# Editing an antibody Fv against a Parashewanella UPF0231 family protein

The target is a UPF0231 family protein from Parashewanella.

Target sequence: MDFEFRHSTFDDSIHAFFSMEHHALGRWFTEELSQQPDTISKIELVIEELQSGKRHEWKLIGRTLSLELHRDQALIVDNSLGIDCEEDLQEDMNLYDSELTATCGLEDFEQALMSFKSFVKN

Starting Fv, numbered sequentially along each chain: VH: QVQLQQSDAELVKPGASVKISCKASGYDFTKYANHWAKQKPEQGLEWIGYIFQRLGLLKYNEKFKGKATLTADKSSSTAYMQLNSLTSEDSAVYFCKRGRTSHWGQGTTLTVSS VL: DIQMTQSPASLSVSVGETVTITCRASENIFDNVAWYQQKQGKSPQLLVYAANKLADGVPSRFSGSGSGTQYSLKINSLQSEDFGSYYCQHGLLFLLTFGGGTRLEIK

Predicted structure:
């Protein structure tokens, strides 16, 4: 899983760039975690609890994207996924799945989180 | 047109198992989660769980783990819910639904004779 | 898990009145709320989604509002066909939770 964090030259905001199949993770770091960076320490504690078996799952509901953590994986889901009443899914929906959802191993997610934590500290 | 057609009402004995079907038409079955809900007579709705084929996701309400088993068949566009070790508490109407909102099956009445 | 507390549990009202039904979530759910009407012996029917968006074919006398942890369904100028049960629902892909329901009866 390849990723990079950058500051915007416009407004100092943080942007995360992930490989194509993990683009929704980039959106989550950019749109959710960067807006609530004090959440990082809670997530670190949750990851430790999942790895020790003290916890089996955990969810974080965001404004646009939500995170679910399990012992073996992290799942990002756009909150719009599964809403039937606005517009039916398009025939080529599979071409855009990486915009709406992403999964990775829990250790890969932890590595990205720690990298983001270091990036926001300088 | 989106349609969810559920199997007919069931009358079963305590201790048996039952498998309720939900056949989808009018859309790509694999692109939406299929949810299930329970409603006892004159009571509210309870979420049971969902299966989402394309994403490989399967989730149960903790209350229904061990009671319900959700499966799906892509070739027939049909979702299934199996209920095991039936008791009178399992007598209810069971609904399937597409996604998080809007499209519901007609319901399947399950009666477990005491 | 998110809990949805719906109130009141029942209302007895007359045609032409305005009613408000409320749902309180145990945490911020960012407008991920739907409202359903259920007639006796029928499947639930969607009224409102995304807190305030009216579903197709639903009369404009229905409206949804709220944010954060508090959400409401309002029915203006109640009609005889509006009697039945109402449910709020919080839903994301991996979580659905229903409120306890509100039974709306003719006075």
């Amino acid at each position: 899983m390849d990723f990079e964090f950058r500051h915007s030259t416009f407004d100092d905001s943080i942007h995360a760039f992930f490989s194509m199949e993990h683009h929704a993770l980039g959106r989550w770091f950019t749109e959710e975690l960067s807006q609530q960076p004090d959440t990082i320490s809670k997530i670190e504690l949750v990851i430790e609890e999942l790895q020790s078996g003290k916890r089996h799952e955990w969810k974080l509901i965001g404004r646009t994207l939500s995170l679910e953590l399990h012992r073996d994986q992290a799942l990002i889901v756009d909150n719009s996924l599964g809403i039937d009443c606005e517009e039916d899914l398009q025939e080529d929906m599979n071409l855009y799945d990486s915009e709406l959802t992403a999964t990775c191993g829990l250790e890969d997610f932890e590595q990205a989180l720690m990298s983001f934590k270091s990036f926001v500290k300088n | 047109q989106v349609q969810l057609q559920q199997s007919d009402a069931e009358l079963v004995k305590p201790g048996a198992s039952v498998k309720i079907s939900c056949k989808a038409s009018g859309y790509d079955f694999t692109k939406y989660a299929n949810h299930w809900a329970k409603q006892k007579p004159e009571q509210g709705l309870e979420w049971i769980g969902y299966i989402f084929q394309r994403l490989g996701l399967l989730k149960y309400n903790e209350k229904f783990k061990g009671k319900a088993t959700l499966t799906a068949d892509k070739s027939s566009s049909t979702a299934y819910m199996q209920l095991n070790s039936l008791t009178s508490e399992d007598s209810a109407v069971y609904f399937c639904k597409r996604g998080r909102t809007s499209h519901w099956g007609q319901g399947t009445t399950l009666t477990v004779s005491s | 898990d998110i809990q949805m507390t719906q109130s009141p549990a029942s209302l007895s009202v007359s045609v032409g009145e305005t009613v408000t039904i409320t749902c309180r979530a145990s945490e911020n759910i960012f407008d991920n709320v739907a409202w359903y009407q259920q007639k006796q012996g029928k499947s639930p029917q969607l009224l409102v989604y995304a807190a305030n968006k009216l579903a197709d074919g639903v009369p404009s006398r229905f409206s949804g509002s709220g944010s954060g942890t508090q959400y409401s369904l309002k029915i203006n100028s109640l009609q005889s066909e509006d009697f039945g049960s109402y449910y709020c629902q919080h839903g994301l892909l991996f979580l659905l939770t229903f409120g306890g329901g509100t039974r709306l009866e003719i006075k």

All structures and binding effects here are computed predictions, and experiments might show something different.

## Heavy-chain Leu57Lys / light-chain Leu92Met

This variant comes out far behind the starting design in the prediction. In that design, heavy-chain Leu57 in CDR-H2 rests against the target's Leu75, and light-chain Leu92 in CDR-L3 lies against its Ile61 and Asn79. The variant has no reliable pose, so its new contacts are unknown. Lysine brings a charge to a hydrophobic contact and methionine replaces a branched side chain with a flexible one, so either could be responsible.

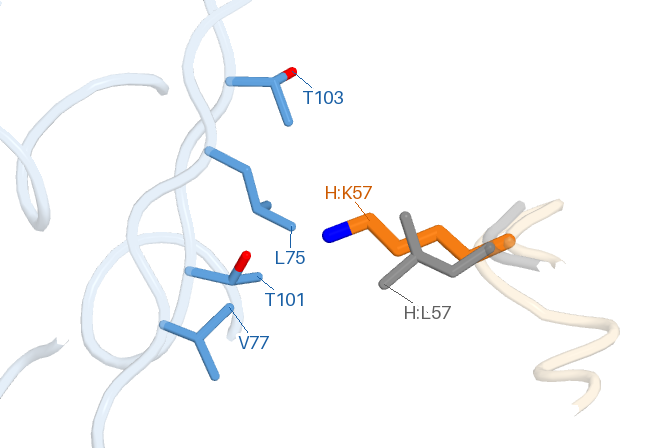
Heavy-chain Leu57Lys laid onto the earlier pose near target Leu75, Val77, Thr101 and Thr103, with the old side chain gray, the new one orange and target residues blue. Here and below, any dashes link polar atoms that lie close in one sampled model; only those that persist from model to model count as bonds in the text.

## Light-chain Leu92Lys

Alone, this edit is predicted to be strongly deleterious. The leucine's packing with target Ile61 and Asn79 gives way to an uncertain binding arrangement. A likely reason is that a charged amine is costly to bury beside isoleucine, which offers nothing to replace its surrounding water.

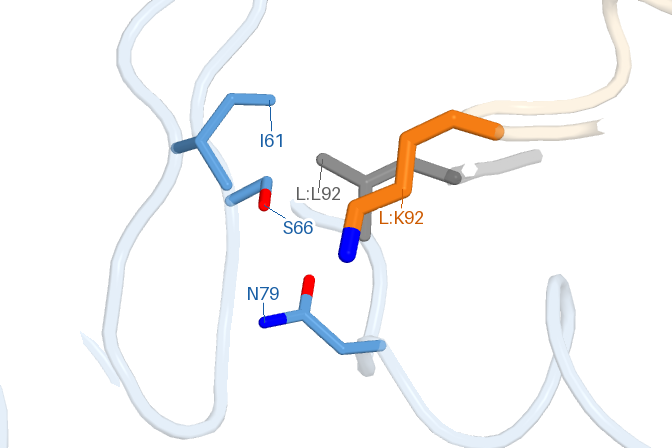
Light-chain Leu92Lys with target Ile61, Ser66 and Asn79.

## Light-chain Asn32Gln/Leu93Phe

The prediction puts this pair far behind the running best, still the starting design. Asn32 in CDR-L1 only grazes target Asn79, while Leu93 in CDR-L3 sits against target Val77. Both replacements are larger and might crowd the interface, but without a dependable pose neither can be singled out.

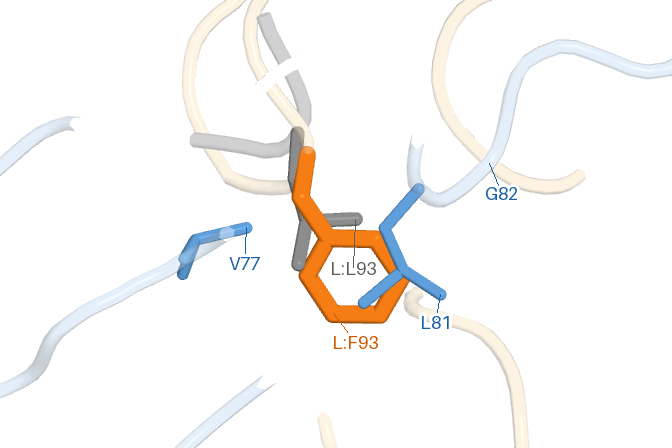
Light-chain Leu93Phe with target Val77, Leu81 and Gly82.

## Light-chain Phe94Glu

This edit is predicted to be highly deleterious. The CDR-L3 phenylalanine covers Glu68 and Val77 on the target's strands, and the variant cannot be placed with confidence. Glutamate would remove a broad nonpolar surface and put a negative charge near target Glu68, both plausible penalties.

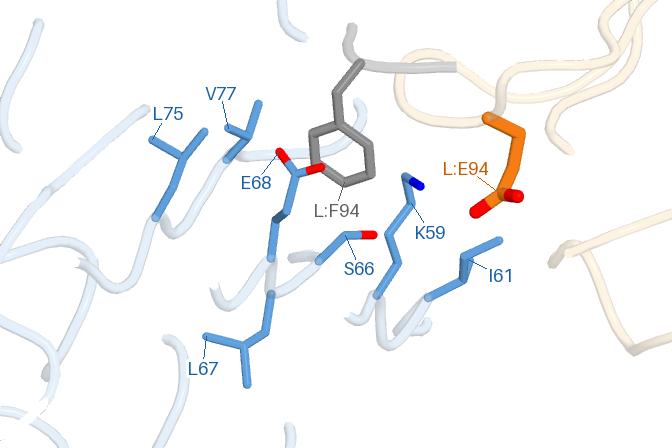
Light-chain Phe94Glu laid onto the earlier pose, with target residues including Lys59, Glu68 and Val77.

## Heavy-chain Arg54Asn / light-chain Tyr49Asp

Together these edits come out far behind in the prediction. Heavy-chain Arg54 in CDR-H2 forms a salt bridge with target Asp97, and light-chain Tyr49, a framework residue, leans on target Cys85. No trustworthy pose remains. Asparagine cannot keep the ion pair, and aspartate would face a loop already carrying Asp84 and Glu86, so both edits may contribute.

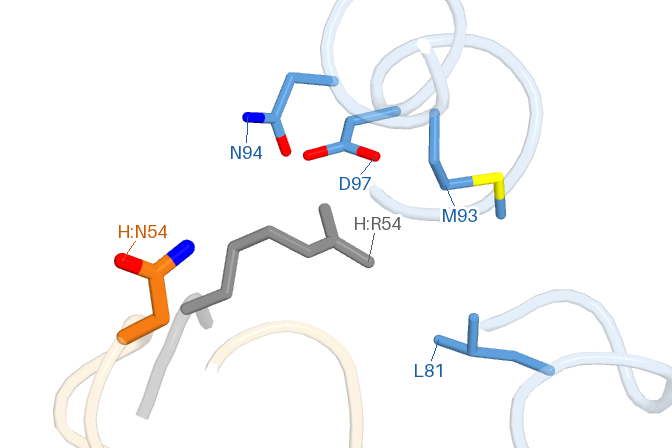
Heavy-chain Arg54Asn laid onto the earlier pose near target Leu81, Met93, Asn94 and Asp97.

## Light-chain Leu92Val/Leu93Arg

A strongly deleterious effect is predicted for this double edit. The two leucines supply adjacent contacts with target Ile61, Asn79 and Val77, and the variant's placement is unresolved. Valine may be too short, or arginine too long and polar for the surface around Val77.

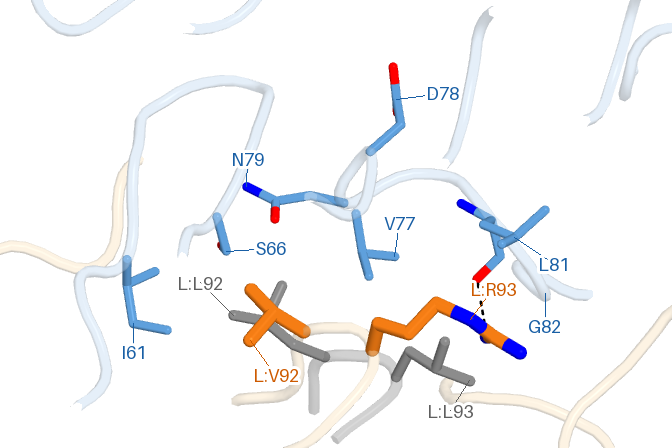
Light-chain Leu92Val/Leu93Arg with target residues including Ile61, Val77, Asn79 and Leu81.

## Heavy-chain Thr101Phe / light-chain Leu93Phe

This variant comes out behind in the prediction. Heavy-chain Thr101 in CDR-H3 hydrogen-bonds to the backbone of target Asp84, whereas phenylalanine has no hydroxyl and merely brushes that residue. Light-chain Phe93 keeps the contact with target Val77 and reaches Leu81, and light-chain Phe94 gains target Ile61.

Elsewhere, heavy-chain Leu57 leaves target Leu75, and heavy-chain Arg100 loses its main-chain hydrogen bond with target Gly82. The added packing apparently fails to repay these losses, though the edits' separate effects are unknown.

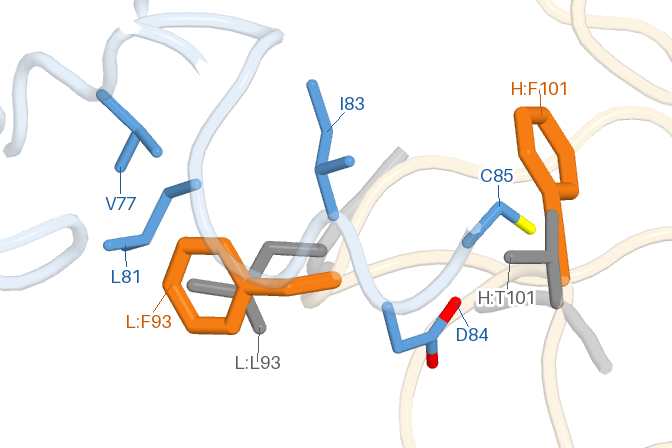
Heavy-chain Thr101Phe and light-chain Leu93Phe with target Val77, Leu81, Ile83, Asp84 and Cys85.

## Heavy-chain Leu55Gly

Glycine here is predicted to be deleterious. Leu55 in CDR-H2 lies against the target's Thr101, and the variant yields no convincing pose. Removing the side chain presumably forfeits that packing and may also loosen the loop.

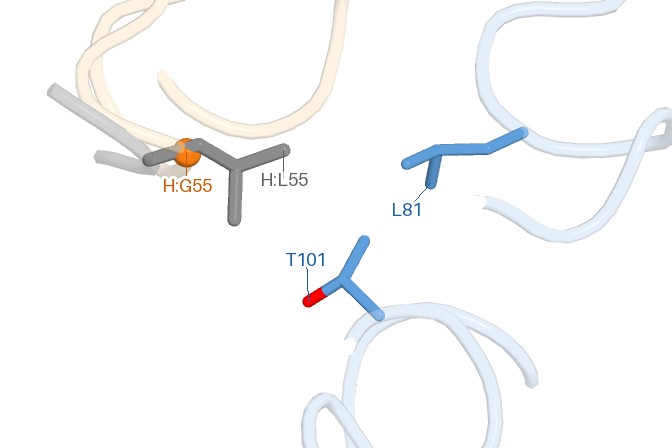
Heavy-chain Leu55Gly with target Leu81 and Thr101.

## Light-chain Tyr49Phe/Leu92Arg

In the prediction, this pair falls far behind the running best. Tyr49 originally meets target Cys85 and Leu92 meets target Ile61 and Asn79, but the new contacts cannot be established. Phenylalanine removes only a hydroxyl, while arginine puts a charge where lysine alone fares badly. That makes position 92 the likelier cause, without clearing position 49.

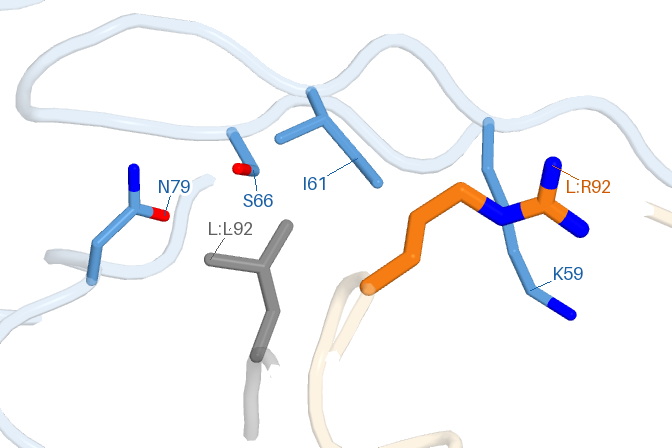
Light-chain Leu92Arg with target Lys59, Ile61, Ser66 and Asn79.

## Light-chain Phe30Thr/Leu93Ile

These edits are predicted to be very deleterious in combination, and the pose becomes uncertain. Phe30 in CDR-L1 spreads across target Ile61, Gly62 and Arg63, a span threonine is probably too small to cover. Isoleucine at 93 stays hydrophobic but branches closer to the backbone, which could also alter the fit against target Val77.

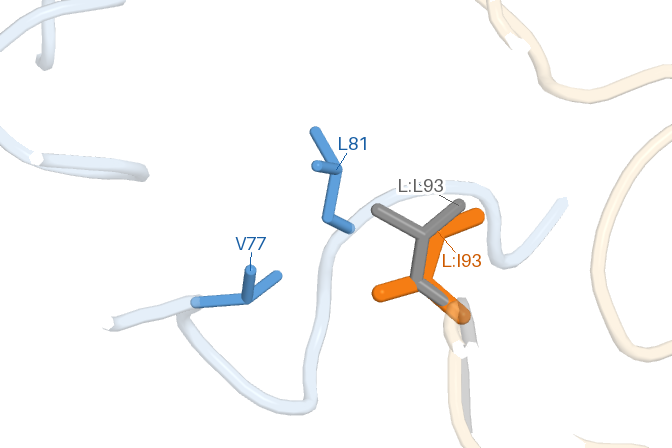
Light-chain Leu93Ile with target Val77 and Leu81.

## Heavy-chain His103Lys / light-chain Tyr49Met

This variant is predicted to be about neutral, so the starting design remains the running best. Heavy-chain His103 in CDR-H3 has a marginal contact with target Asp84, and lysine finds no stable partner. Light-chain Met49 extends the tyrosine's contact with target Cys85 to Asp84 and Glu86.

The pose shifts, and heavy-chain Lys97 replaces Arg98 as the salt-bridge partner of target Asp84. Heavy-chain Arg100 trades hydrogen bonds to the target backbone at Asn79 and Gly82 for one at Cys85, while light-chain Asn32 meets target Ile83. Gains and losses seem to cancel.

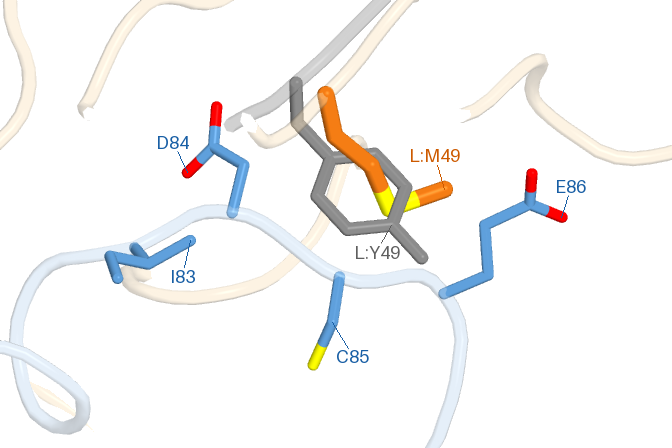
Light-chain Tyr49Met with target Ile83, Asp84, Cys85 and Glu86.

## Light-chain Leu92Ile

Isoleucine comes out ahead in the prediction, and this variant becomes the running best. It touches the same target residues as leucine, Ile61 and Asn79, so the contacts alone do not explain the gain. Its branching may fit the site better or steady CDR-L3, while it keeps the nonpolar bulk that valine would reduce.

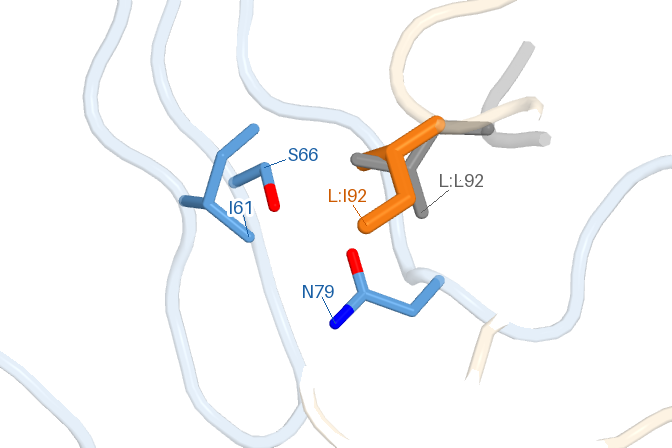
Light-chain Leu92Ile with target Ile61, Ser66 and Asn79.

## Light-chain Asn32Tyr/Leu95Glu

Added to the Ile92 design, this pair is predicted to be beneficial and is carried forward. Asn32 contacts only target Asn79, while tyrosine also covers Ser80 and Ile83. In CDR-L3, Leu95 lies against target Lys59, and glutamate turns that contact into a salt bridge, although it comes near the like charges of target Glu57 and Glu68.

The pose moves as well. Heavy-chain Arg100 gains packing with target Leu81 but loses its hydrogen bonds to Asn79 and Gly82, and heavy-chain Arg98 loses its salt bridge with target Asp84. The backbone of heavy-chain Thr101 now bonds to Asp84, and light-chain Phe94 reaches target Thr101. Wider aromatic coverage and the new ion pair could each help, but neither is tested alone.

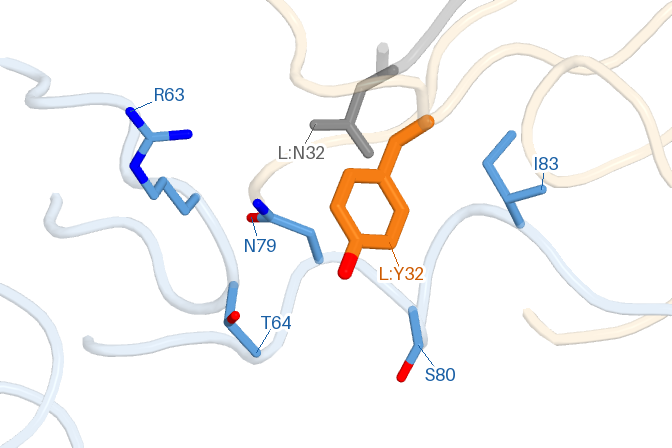
Light-chain Asn32Tyr with target Arg63, Thr64, Asn79, Ser80 and Ile83.

## Heavy-chain Gly99Thr/Thr101Ser

These CDR-H3 edits come out ahead of the running best in the prediction and are kept. Gly99 skims target Leu81, and threonine adds an equally light touch on Asp84. Ser101 preserves the hydrogen bond from its backbone to target Asp84, and heavy-chain Tyr32 gains packing with target Leu89. The direct changes are too small to explain much, though the pair may settle the loop into a more suitable shape.

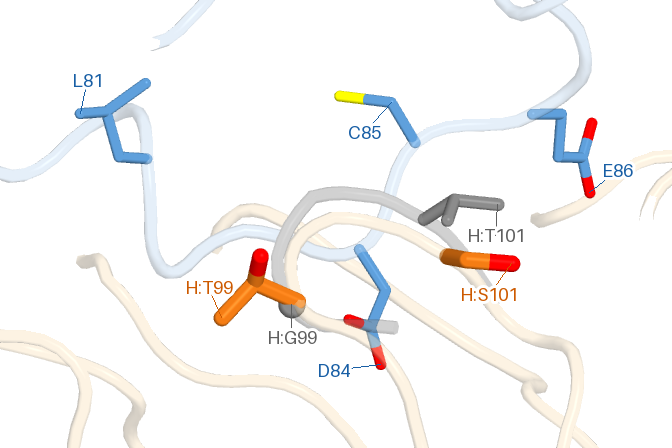
Heavy-chain Gly99Thr/Thr101Ser with target Leu81, Asp84, Cys85 and Glu86.

## The final design

The best design overall combines heavy-chain Gly99Thr/Thr101Ser with light-chain Asn32Tyr/Leu92Ile/Leu95Glu. It comes out far ahead of the start in the prediction, with a confidently modelled interface.

Final sequence: VH: QVQLQQSDAELVKPGASVKISCKASGYDFTKYANHWAKQKPEQGLEWIGYIFQRLGLLKYNEKFKGKATLTADKSSSTAYMQLNSLTSEDSAVYFCKRTRSSHWGQGTTLTVSS VL: DIQMTQSPASLSVSVGETVTITCRASENIFDYVAWYQQKQGKSPQLLVYAANKLADGVPSRFSGSGSGTQYSLKINSLQSEDFGSYYCQHGILFELTFGGGTRLEIK

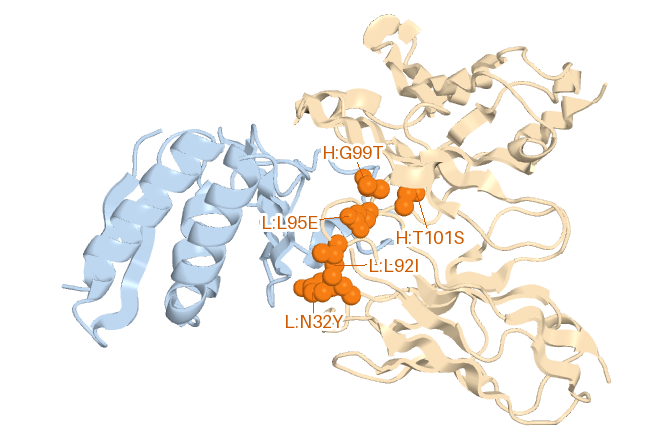
The whole final complex, with the target pale blue, the binder pale orange and the side chains that differ from the start as orange spheres.

## What the predictions favor against this target

The predictions favor nonpolar side chains over the target's Ile61, Leu75, Val77 and Leu81. On the light chain, that means isoleucine at 92 and phenylalanine at 94, both supported by single edits. Phe30 and Leu93 also appear worth keeping, though they are changed only alongside other positions. On the heavy chain, Leu55 and Leu57 extend the packing to target Thr101 and Leu75.

Around this patch, the favored design lays light-chain Tyr32 across target Asn79, Ser80 and Ile83, and pairs light-chain Asp1 and Glu95 with target Lys59. Heavy-chain Lys59 pairs with target Glu68. Target Asp84 takes a salt bridge from heavy-chain Lys97 and hydrogen bonds from light-chain Tyr36 and the backbone of heavy-chain Ser101, a position where small polar residues appear to suit.

The clearest things to avoid are lysine at light-chain 92, glutamate at light-chain 94 and glycine at heavy-chain 55. Paired edits also caution against arginine at light-chain 92 or 93, lysine at heavy-chain 57, aspartate at light-chain 49 and phenylalanine at heavy-chain 101. Charge appears welcome where an opposite charge awaits it, and costly where it displaces hydrophobic packing without such a partner.